Mutating a minibinder against a TonB family protein

The target was a TonB family protein from Sphingomonadaceae. Its binding site lay along a helix and the neighbouring loop and strand.

Target sequence: MPEQSDVVPVQAPDDKKASALAAYQSQIWARIAARKPVGLHLSGVAMVRFVVGREGELVSVELSSSSGNTALDRLALRTVRNASPFAAPPMYVERDQLIFTIPFSFH

Starting binder, 87 residues: SEKEREKRRKELVDFLNKLLEEEGGKYVPKESAKNVDVSNPEEIRILIEDAIDDASEEKRKEIVDFAKKMGLPEFAKFAEKYIKEKQ

The two are predicted to dock like this:
């Protein structure tokens, strides 16, 4: 079972860009998940929007939607900040494709 | 009393929120909620961590001292431990 082999369904041509973006996005998500505190009990969901630069730097981070809980909102922003810097994005990915929105909840 | 302790926790939260005011306007929260559940110590500890992360050594001592002044030694000890871990 080739569990570590990434059989990418390359279905859409020029989609080397789409595949590169998807792989990069997975790296971003994994890095953020690794920094997310565990064992907390906070209600609500925050939506965080952030921008990654060409060198992997965190250009900006902001709430796009508040959870209604100040501590959750702050922890969400901190988690993204602490996951930075990210790996440099691949050359195929355009600058406007490096804007991400991710939900945060702590159950 | 529980009411008095809750009042002191609110005072600590108000102090922390003042410290967390962002200098230079690098981030502007659009819909950040102002609600903190002072009966949940995890929420207060999250604010302490954020305040310490961005604070000068002087401000970090102020956080510890204020928690002691409010009679909240559990938060003062937490802040001291967190400061040590950041060094």
């Amino acid at each position: 079972m080739p569990e570590q082999s990434d059989v990418v369904p390359v279905q859409a041509p020029d989609d080397k860009k789409a595949s590169a973006l998807a792989a990069y996005q997975s790296q971003i998500w994994a890095r953020i998940a690794a920094r997310k505190p565990v064992g907390l009990h906070l209600s609500g969901v925050a939506m965080v929007r952030f921008v990654v630069g060409r060198e992997g730097e965190l250009v900006s981070v902001e709430l796009s939607s508040s959870s209604g809980n100040t501590a959750l909102d702050r922890l969400a922003l901190r988690t993204v900040r602490n996951a930075s810097p990210f790996a440099a994005p691949p050359m195929y990915v355009e600058r406007d494709q490096l804007i991400f929105t991710i939900p945060f909840s702590f159950h | 009393s529980e009411k008095e302790r809750e009042k002191r926790r609110k005072e600590l939260v108000d102090f922390l929120n003042k410290l967390l005011e962002e200098e230079g306007g690098k981030y502007v929260p659009k819909e950040s909620a102002k609600n903190v559940d002072v009966s949940n110590p995890e929420e207060i500890r999250i604010l302490i961590e954020d305040a310490i992360d961005d604070a000068s050594e002087e401000k970090r001592k102020e956080i510890v001292d204020f928690a002691k002044k409010m009679g909240l030694p559990e938060f003062a000890k937490f802040a001291e431990k967190y400061i040590k871990e950041k060094q």

The target's helix presented Thr70, Ala71, Leu75, Leu77 and the positively charged Arg74, Arg78 and Arg81. Beside it lay the loop from Gly39 to Leu42, and Leu63 on a strand. The binder faced this surface mainly with its second helix and the loop before it. Structures and binding changes all came from computer modelling, and none was measured in the lab. Every mutation below was made in the binder, and each mutant was built from and compared with the running best, initially the starting design.

1. Leucine 20 to valine, glutamate 31 to isoleucine, glutamate 42 to tyrosine and aspartate 50 to serine together gave a much poorer predicted binder. In the second helix, Ser50 could not keep the salt bridges to the target's Arg74 and Arg78, and Tyr42 lost a hydrogen bond to the target's His41 backbone. Ile31, in the loop, traded a bond to the target's Ser66 for contact with Leu63. The lost polar contacts were plausible causes, but no mutation was isolated.

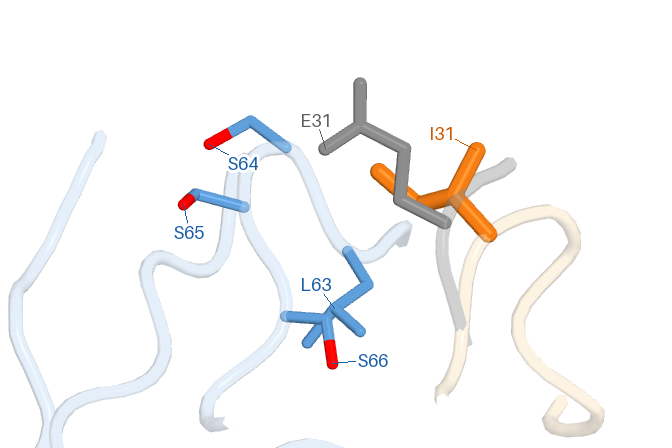
Glutamate 31 to isoleucine near the target's Leu63 and Ser66, with the old side chain gray, the new one orange and target residues blue. Each close-up shows one of several predicted models, with close polar atoms joined by dashes; a bond that most other predictions lack is treated as absent in the text.

2. Combining lysine 30 to histidine, lysine 34 to tyrosine, glutamate 43 to tryptophan and glutamate 49 to histidine caused a large predicted loss. The model found no reliable placement for the binder. Glu43 had rested against the target's Leu42 and Ala71, and Glu49 had paired with its Arg78, so added bulk or lost charge on the second helix could have been responsible.

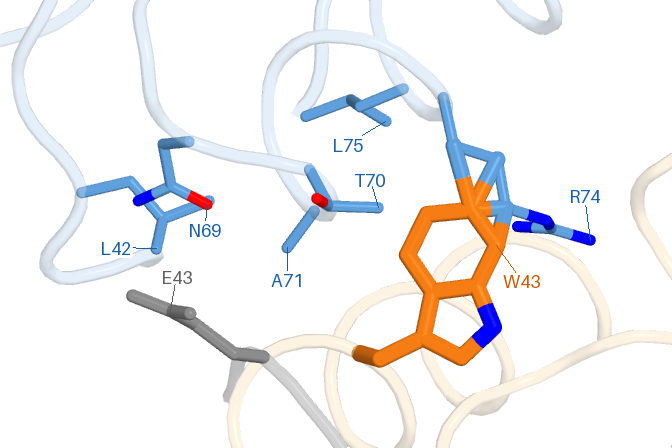
Glutamate 43 to tryptophan beside the target's Leu42, Asn69 and Ala71.

3. Glutamate 42 to aspartate was predicted to be beneficial, and this mutant became the running best. At the start of the second helix, Asp42 kept the contact with the target's Leu40 and the hydrogen bond to the His41 backbone, and added another bond to His41. Being a methylene shorter, it probably held the same charge at a better distance from this loop.

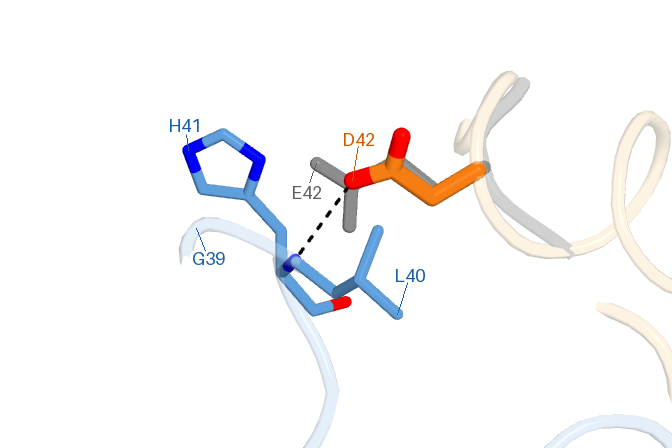
Glutamate 42 to aspartate with the target's Gly39, Leu40 and His41.

4. With glutamate 49 to lysine, the modelled interaction got much weaker. A salt bridge from the second helix to the target's Arg78 gave way to two positive charges close together. The binder's Asp53 and Tyr82 picked up contacts with that arginine, but apparently could not offset the repulsion.

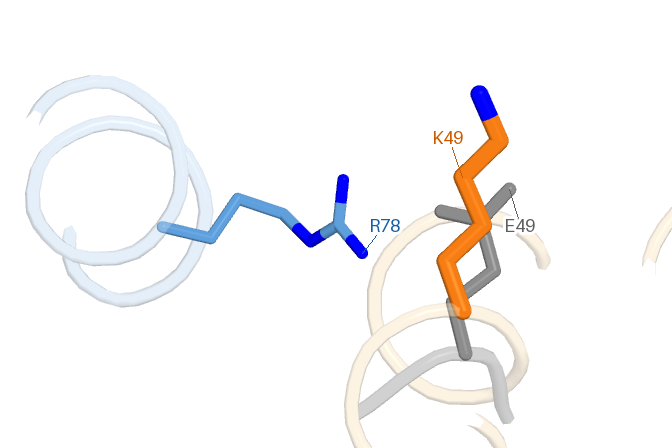
Glutamate 49 to lysine next to the target's Arg78.

5. The mutant with proline 29 to glycine, lysine 34 to arginine, asparagine 40 to tyrosine and aspartate 42 to leucine was expected to be a far weaker binder. Its position on the target was uncertain. The loop residue Pro29 had lain against the target's Leu63 and Leu77, while Asn40 and Asp42 had both bonded to its His41. Any of these losses could have mattered.

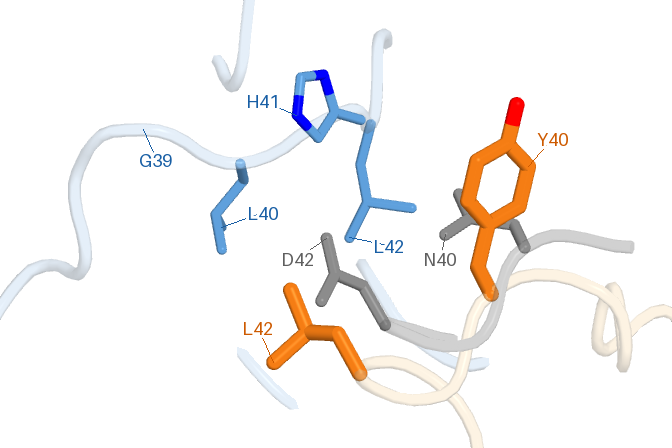
Aspartate 42 to leucine and asparagine 40 to tyrosine by the target's Gly39 to Leu42.

6. Glutamate 49 to glutamine was predicted to be strongly deleterious. The amide still reached the target's Arg78, but offered a neutral hydrogen bond in place of a salt bridge. The binder's Pro29 and Val36 also lost contact with the target's Leu77 and Thr70, respectively. In this background, the charge seemed to matter.

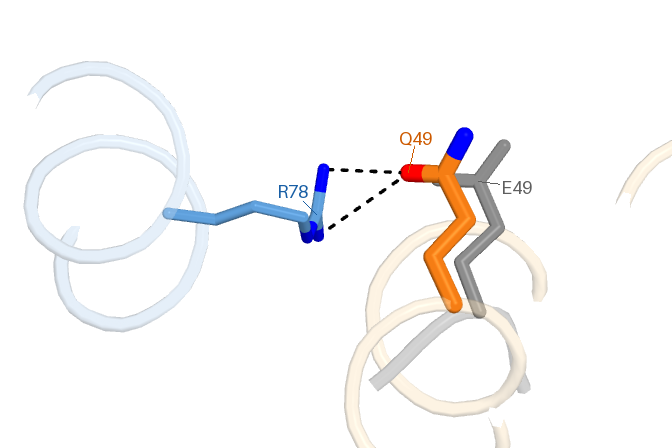
Glutamate 49 to glutamine beside the target's Arg78.

7. Aspartate 42 to arginine made a much poorer predicted binder. Arg42 bonded to the backbone of the target's Gly39, but the bonds to His41 disappeared, including the one from the binder's Asn40. A long, positive side chain seemed to upset the local hydrogen bonding.

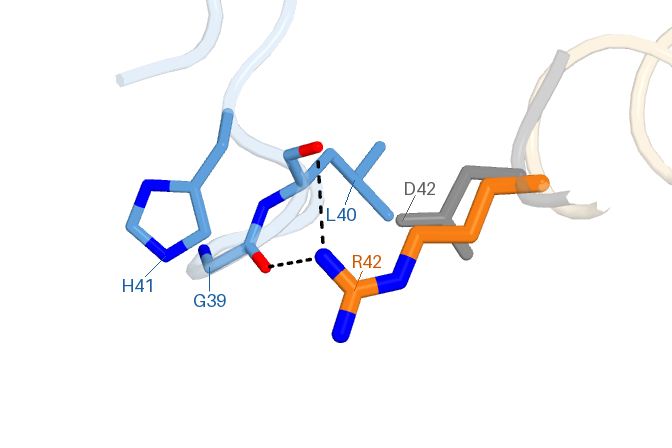
Aspartate 42 to arginine with the target's Gly39, Leu40 and His41.

8. Aspartate 50 to tyrosine brought a large predicted loss. No dependable complex emerged. From the second helix, Asp50 had bridged the target's Arg74 and Arg78, which a neutral ring could not do. The serine in the first mutant had also lost those salt bridges, suggesting that charge mattered as well as size.

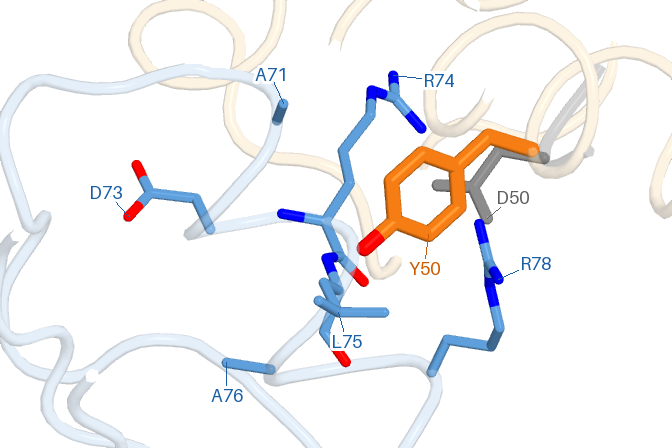
Aspartate 50 to tyrosine, overlaid on the earlier pose near the target's Arg74 and Arg78.

9. After lysine 34 to threonine, isoleucine 46 to lysine, leucine 47 to isoleucine and aspartate 53 to arginine, the modelled interaction got far weaker. The model could not settle on a binding arrangement. Ile46, in the second helix, had covered the target's Ala71 and Leu75, an unpromising spot for lysine, and Arg53 would have added positive charge near its Arg78. Neither explanation was tested alone.

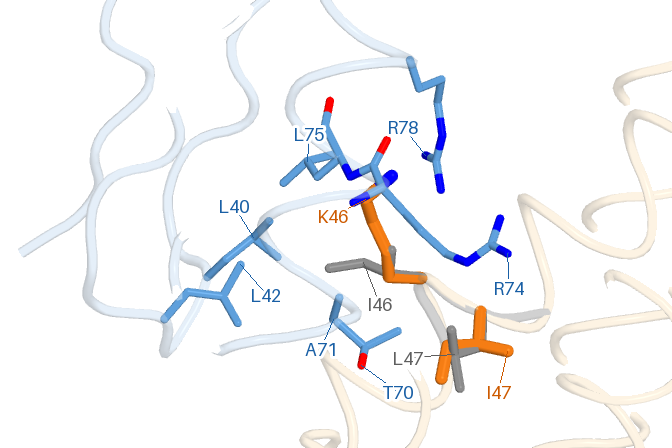
Isoleucine 46 to lysine and leucine 47 to isoleucine, overlaid on the earlier pose by the target's Ala71, Arg74 and Leu75.

10. Lysine 34 to phenylalanine was predicted to be neutral, and the running best stayed unchanged. Both side chains only brushed the target's Thr70, so this loop position probably contributed little whether charged or aromatic.

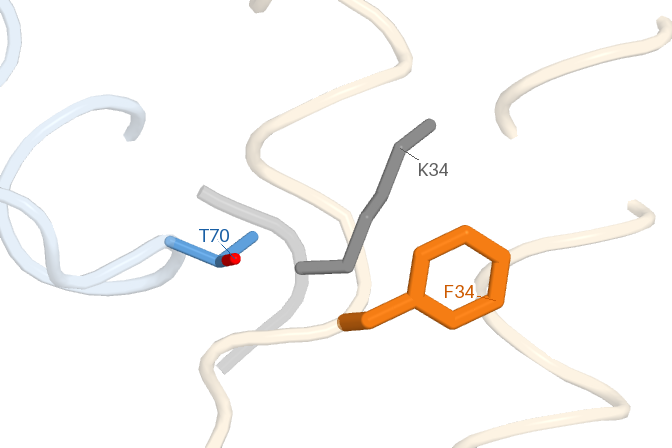
Lysine 34 to phenylalanine near the target's Thr70.

11. For asparagine 40 to aspartate, the predicted loss was large. The binder no longer had a well-defined placement. Asn40, just before the second helix, had hydrogen bonded to the target's His41 backbone. Aspartate has nearly the same shape but lacks the amide donor, and its charge may also have sat badly near the binder's Asp42 and Glu43.

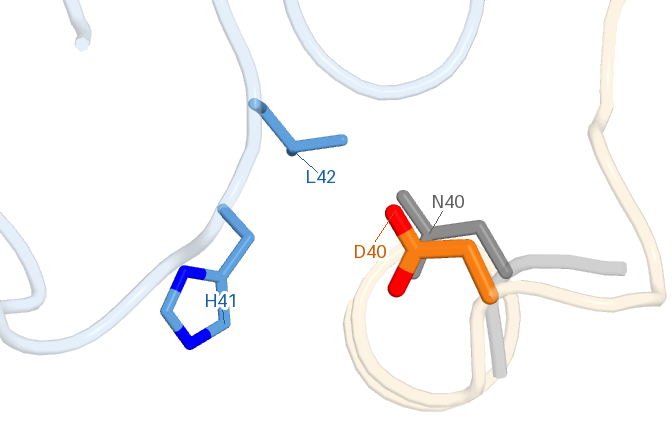
Asparagine 40 to aspartate by the target's His41 and Leu42.

12. Glutamate 43 to aspartate was expected to give a much weaker binder. The model lost confidence in the complex. Glu43 had lain along the target's Leu42 and Ala71 and bonded to its Asn69. Shortening it may have drawn the charge against that nonpolar patch, so the swap that had helped next door did not transfer.

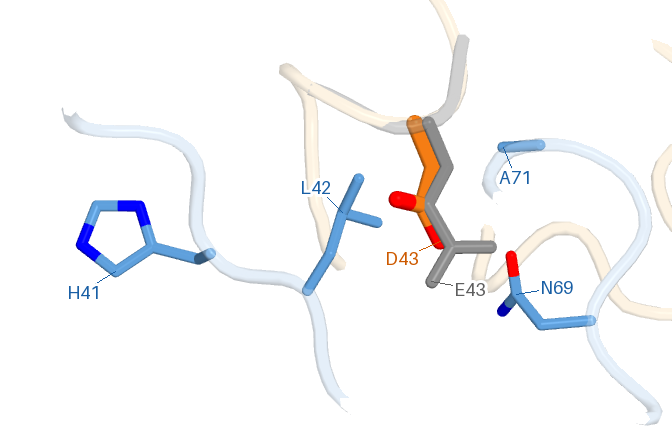
Glutamate 43 to aspartate, overlaid on the earlier pose near the target's Leu42, Asn69 and Ala71.

13. Leucine 20 to phenylalanine, lysine 34 to leucine, asparagine 35 to glutamine and glutamate 49 to glutamine produced a poorer predicted binder. In the loop, Leu34 made closer contact with the target's Thr70, but Gln35 kept only the backbone-to-backbone bond to that residue and lost the bond to Gly68. Gln49 again gave up its salt bridge to the target's Arg78, although the binder's Asp53 formed one. The loss was milder than with Gln49 alone, but no single companion could be credited.

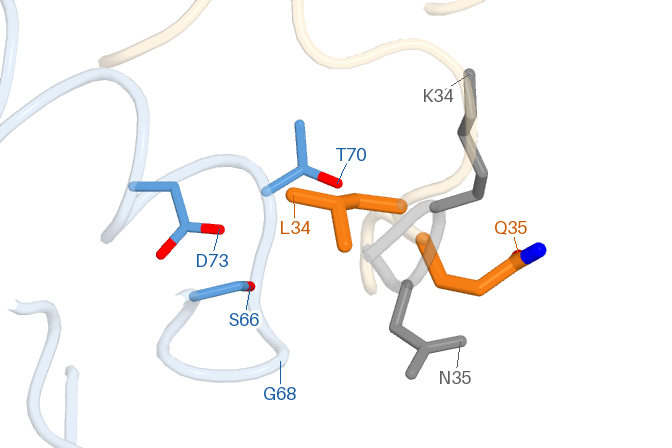
Asparagine 35 to glutamine and lysine 34 to leucine near the target's Gly68 and Thr70.

14. Lysine 34 to arginine left predicted binding about the same and was not kept. Arg34 merely grazed the target's Thr70, again suggesting a tolerant position. It was therefore an unlikely cause of the fifth mutant's loss.

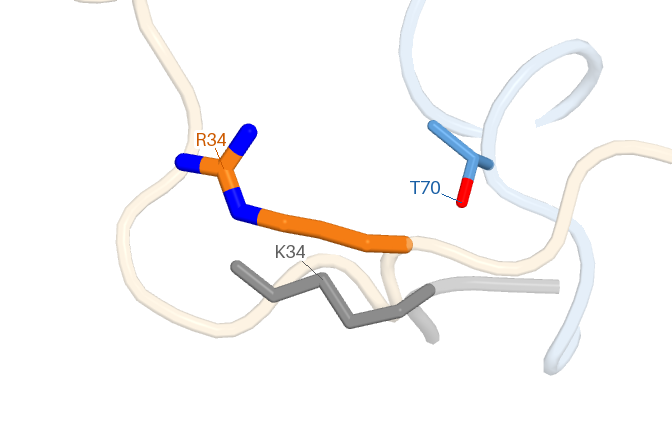
Lysine 34 to arginine near the target's Thr70.

15. On its own, glutamate 43 to tryptophan was predicted to be highly deleterious. As in the second mutant, no credible binding arrangement was found. The indole ring was probably too large for the space beside the target's Leu42 and Ala71.

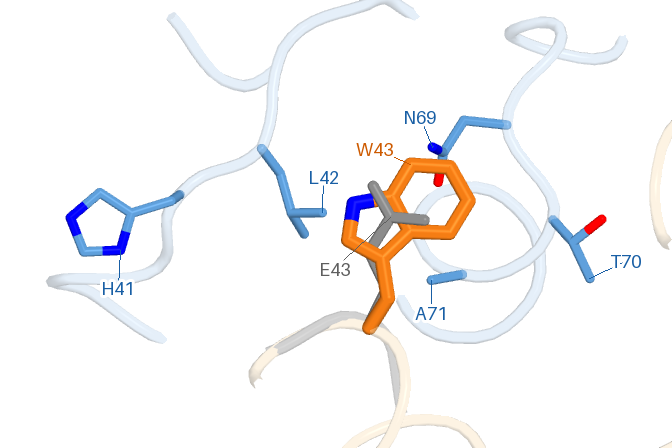
Glutamate 43 to tryptophan, overlaid on the earlier pose by the target's Leu42, Asn69 and Ala71.

16. Serine 32 to leucine, alanine 33 to aspartate, glutamate 49 to glutamine and aspartate 54 to glutamate gave a predicted gain, and all four entered the running best. In the loop, Leu32 exchanged a hydrogen bond to the target's Asp73 for contact with Arg74, which the binder's Ile46 and Leu47 now also leaned on. Asp33 kept a backbone bond to the target's Thr70, and Glu54 made no lasting contact. Gln49 had been costly alone, so better nonpolar contact may have compensated, though the individual contributions remained unresolved.

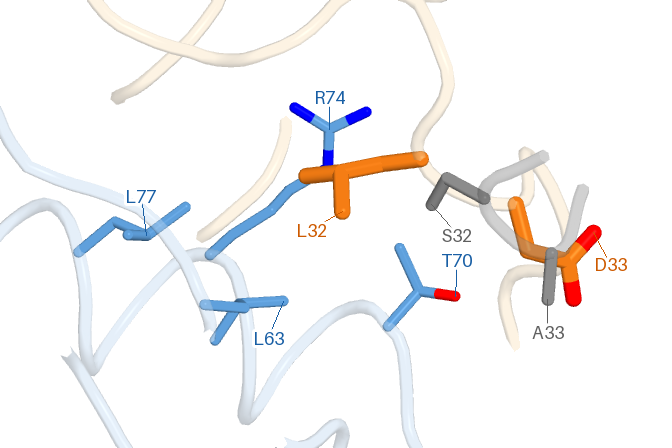
Serine 32 to leucine and alanine 33 to aspartate near the target's Leu63, Thr70, Arg74 and Leu77, with the old binder overlaid on the new pose.

17. Aspartate 42 to serine made the modelled interaction much weaker. Ser42 only skimmed the target's Leu40 and Leu42 and made no bond to His41. Small and polar was apparently insufficient without the carboxylate's reach and charge.

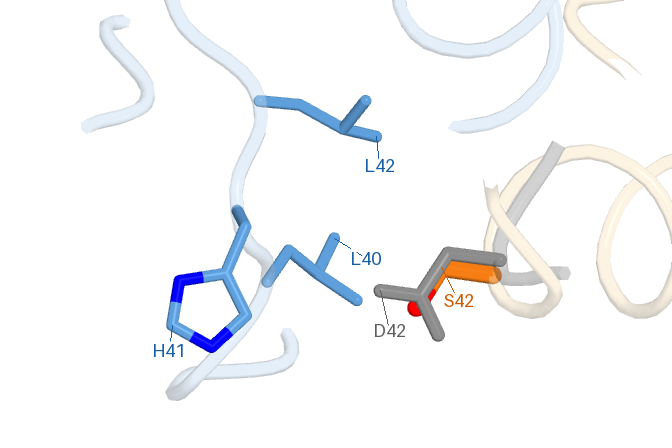
Aspartate 42 to serine with the target's Leu40, His41 and Leu42.

18. Glutamate 43 to alanine yielded a better predicted binder, which became the running best. Ala43 lost the bond to the target's Asn69 and hardly met Ala71, but the binder's Leu32 gained contact with the target's Leu77, and Asp50 settled against Arg78. Together with the aspartate and tryptophan results, this suggested a tight, nonpolar spot where a small neutral residue let the surrounding interface fit better.

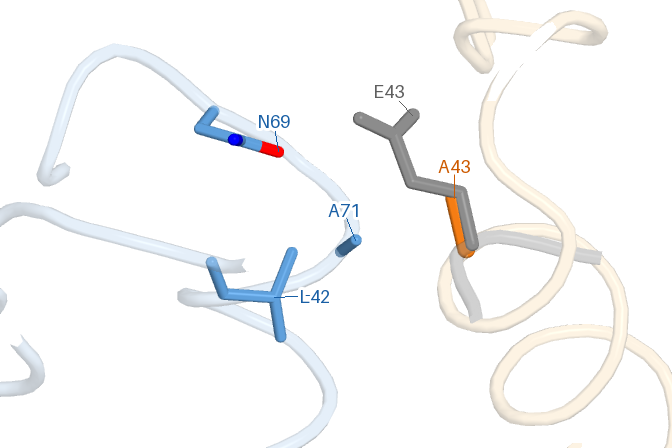
Glutamate 43 to alanine near the target's Leu42, Asn69 and Ala71.

19. Leucine 32 to tyrosine was expected to make a far weaker binder. Leu32 had nestled among the target's Leu63, Arg74 and Leu77. Tyr32 hydrogen bonded to the arginine but lost both leucines, so the larger, more polar ring probably fitted this greasy patch badly.

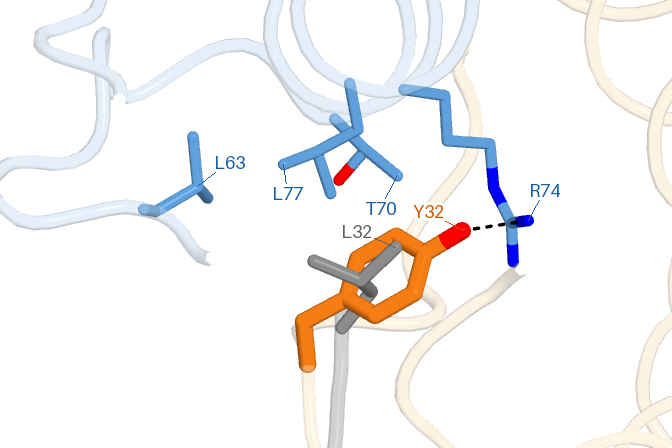
Leucine 32 to tyrosine among the target's Leu63, Arg74 and Leu77.

The overall best was the eighteenth mutant, a far better predicted binder than the start, with a confidently modelled interface. It carried Leu32, Asp33, Asp42, Ala43, Gln49 and Glu54.

Final sequence: SEKEREKRRKELVDFLNKLLEEEGGKYVPKELDKNVDVSNPDAIRILIQDAIDEASEEKRKEIVDFAKKMGLPEFAKFAEKYIKEKQ

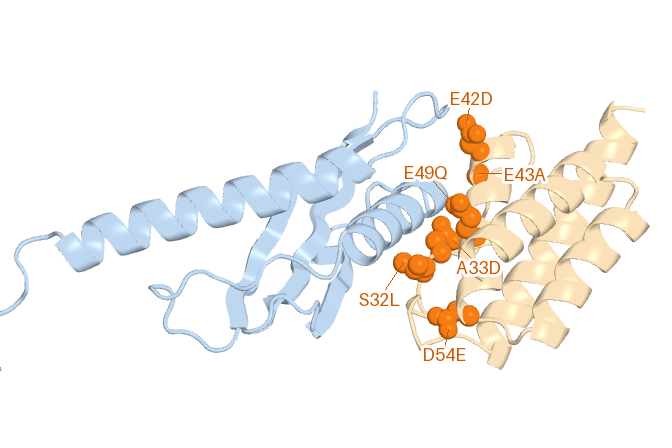
The final complex, with the target pale blue, the binder pale orange and side chains that differ from the start as orange spheres.

The predictions favored a binder that met the target's arginines with acidic side chains. The binder's Asp50 bridged Arg74 and Arg78, while Asp53 paired with Arg78 and Arg81. At binder position 49, glutamate beat glutamine in a direct comparison, and glutamine was carried forward only alongside other mutations. At the target's His41, the preferred partners were the amide of Asn40 and the short carboxylate of Asp42.

Around these polar contacts, the predictions favored closely fitting nonpolar residues: the binder's Leu32 against the target's Leu63, Arg74 and Leu77, Ile46 over Ala71 and Leu75, and a small alanine at binder position 43. Position 34 was tolerant. They argued against positive charge facing Arg78, bulky rings at binder positions 32, 43 and 50, aspartate at 40 or 43, and giving up the acid at 42 or 50.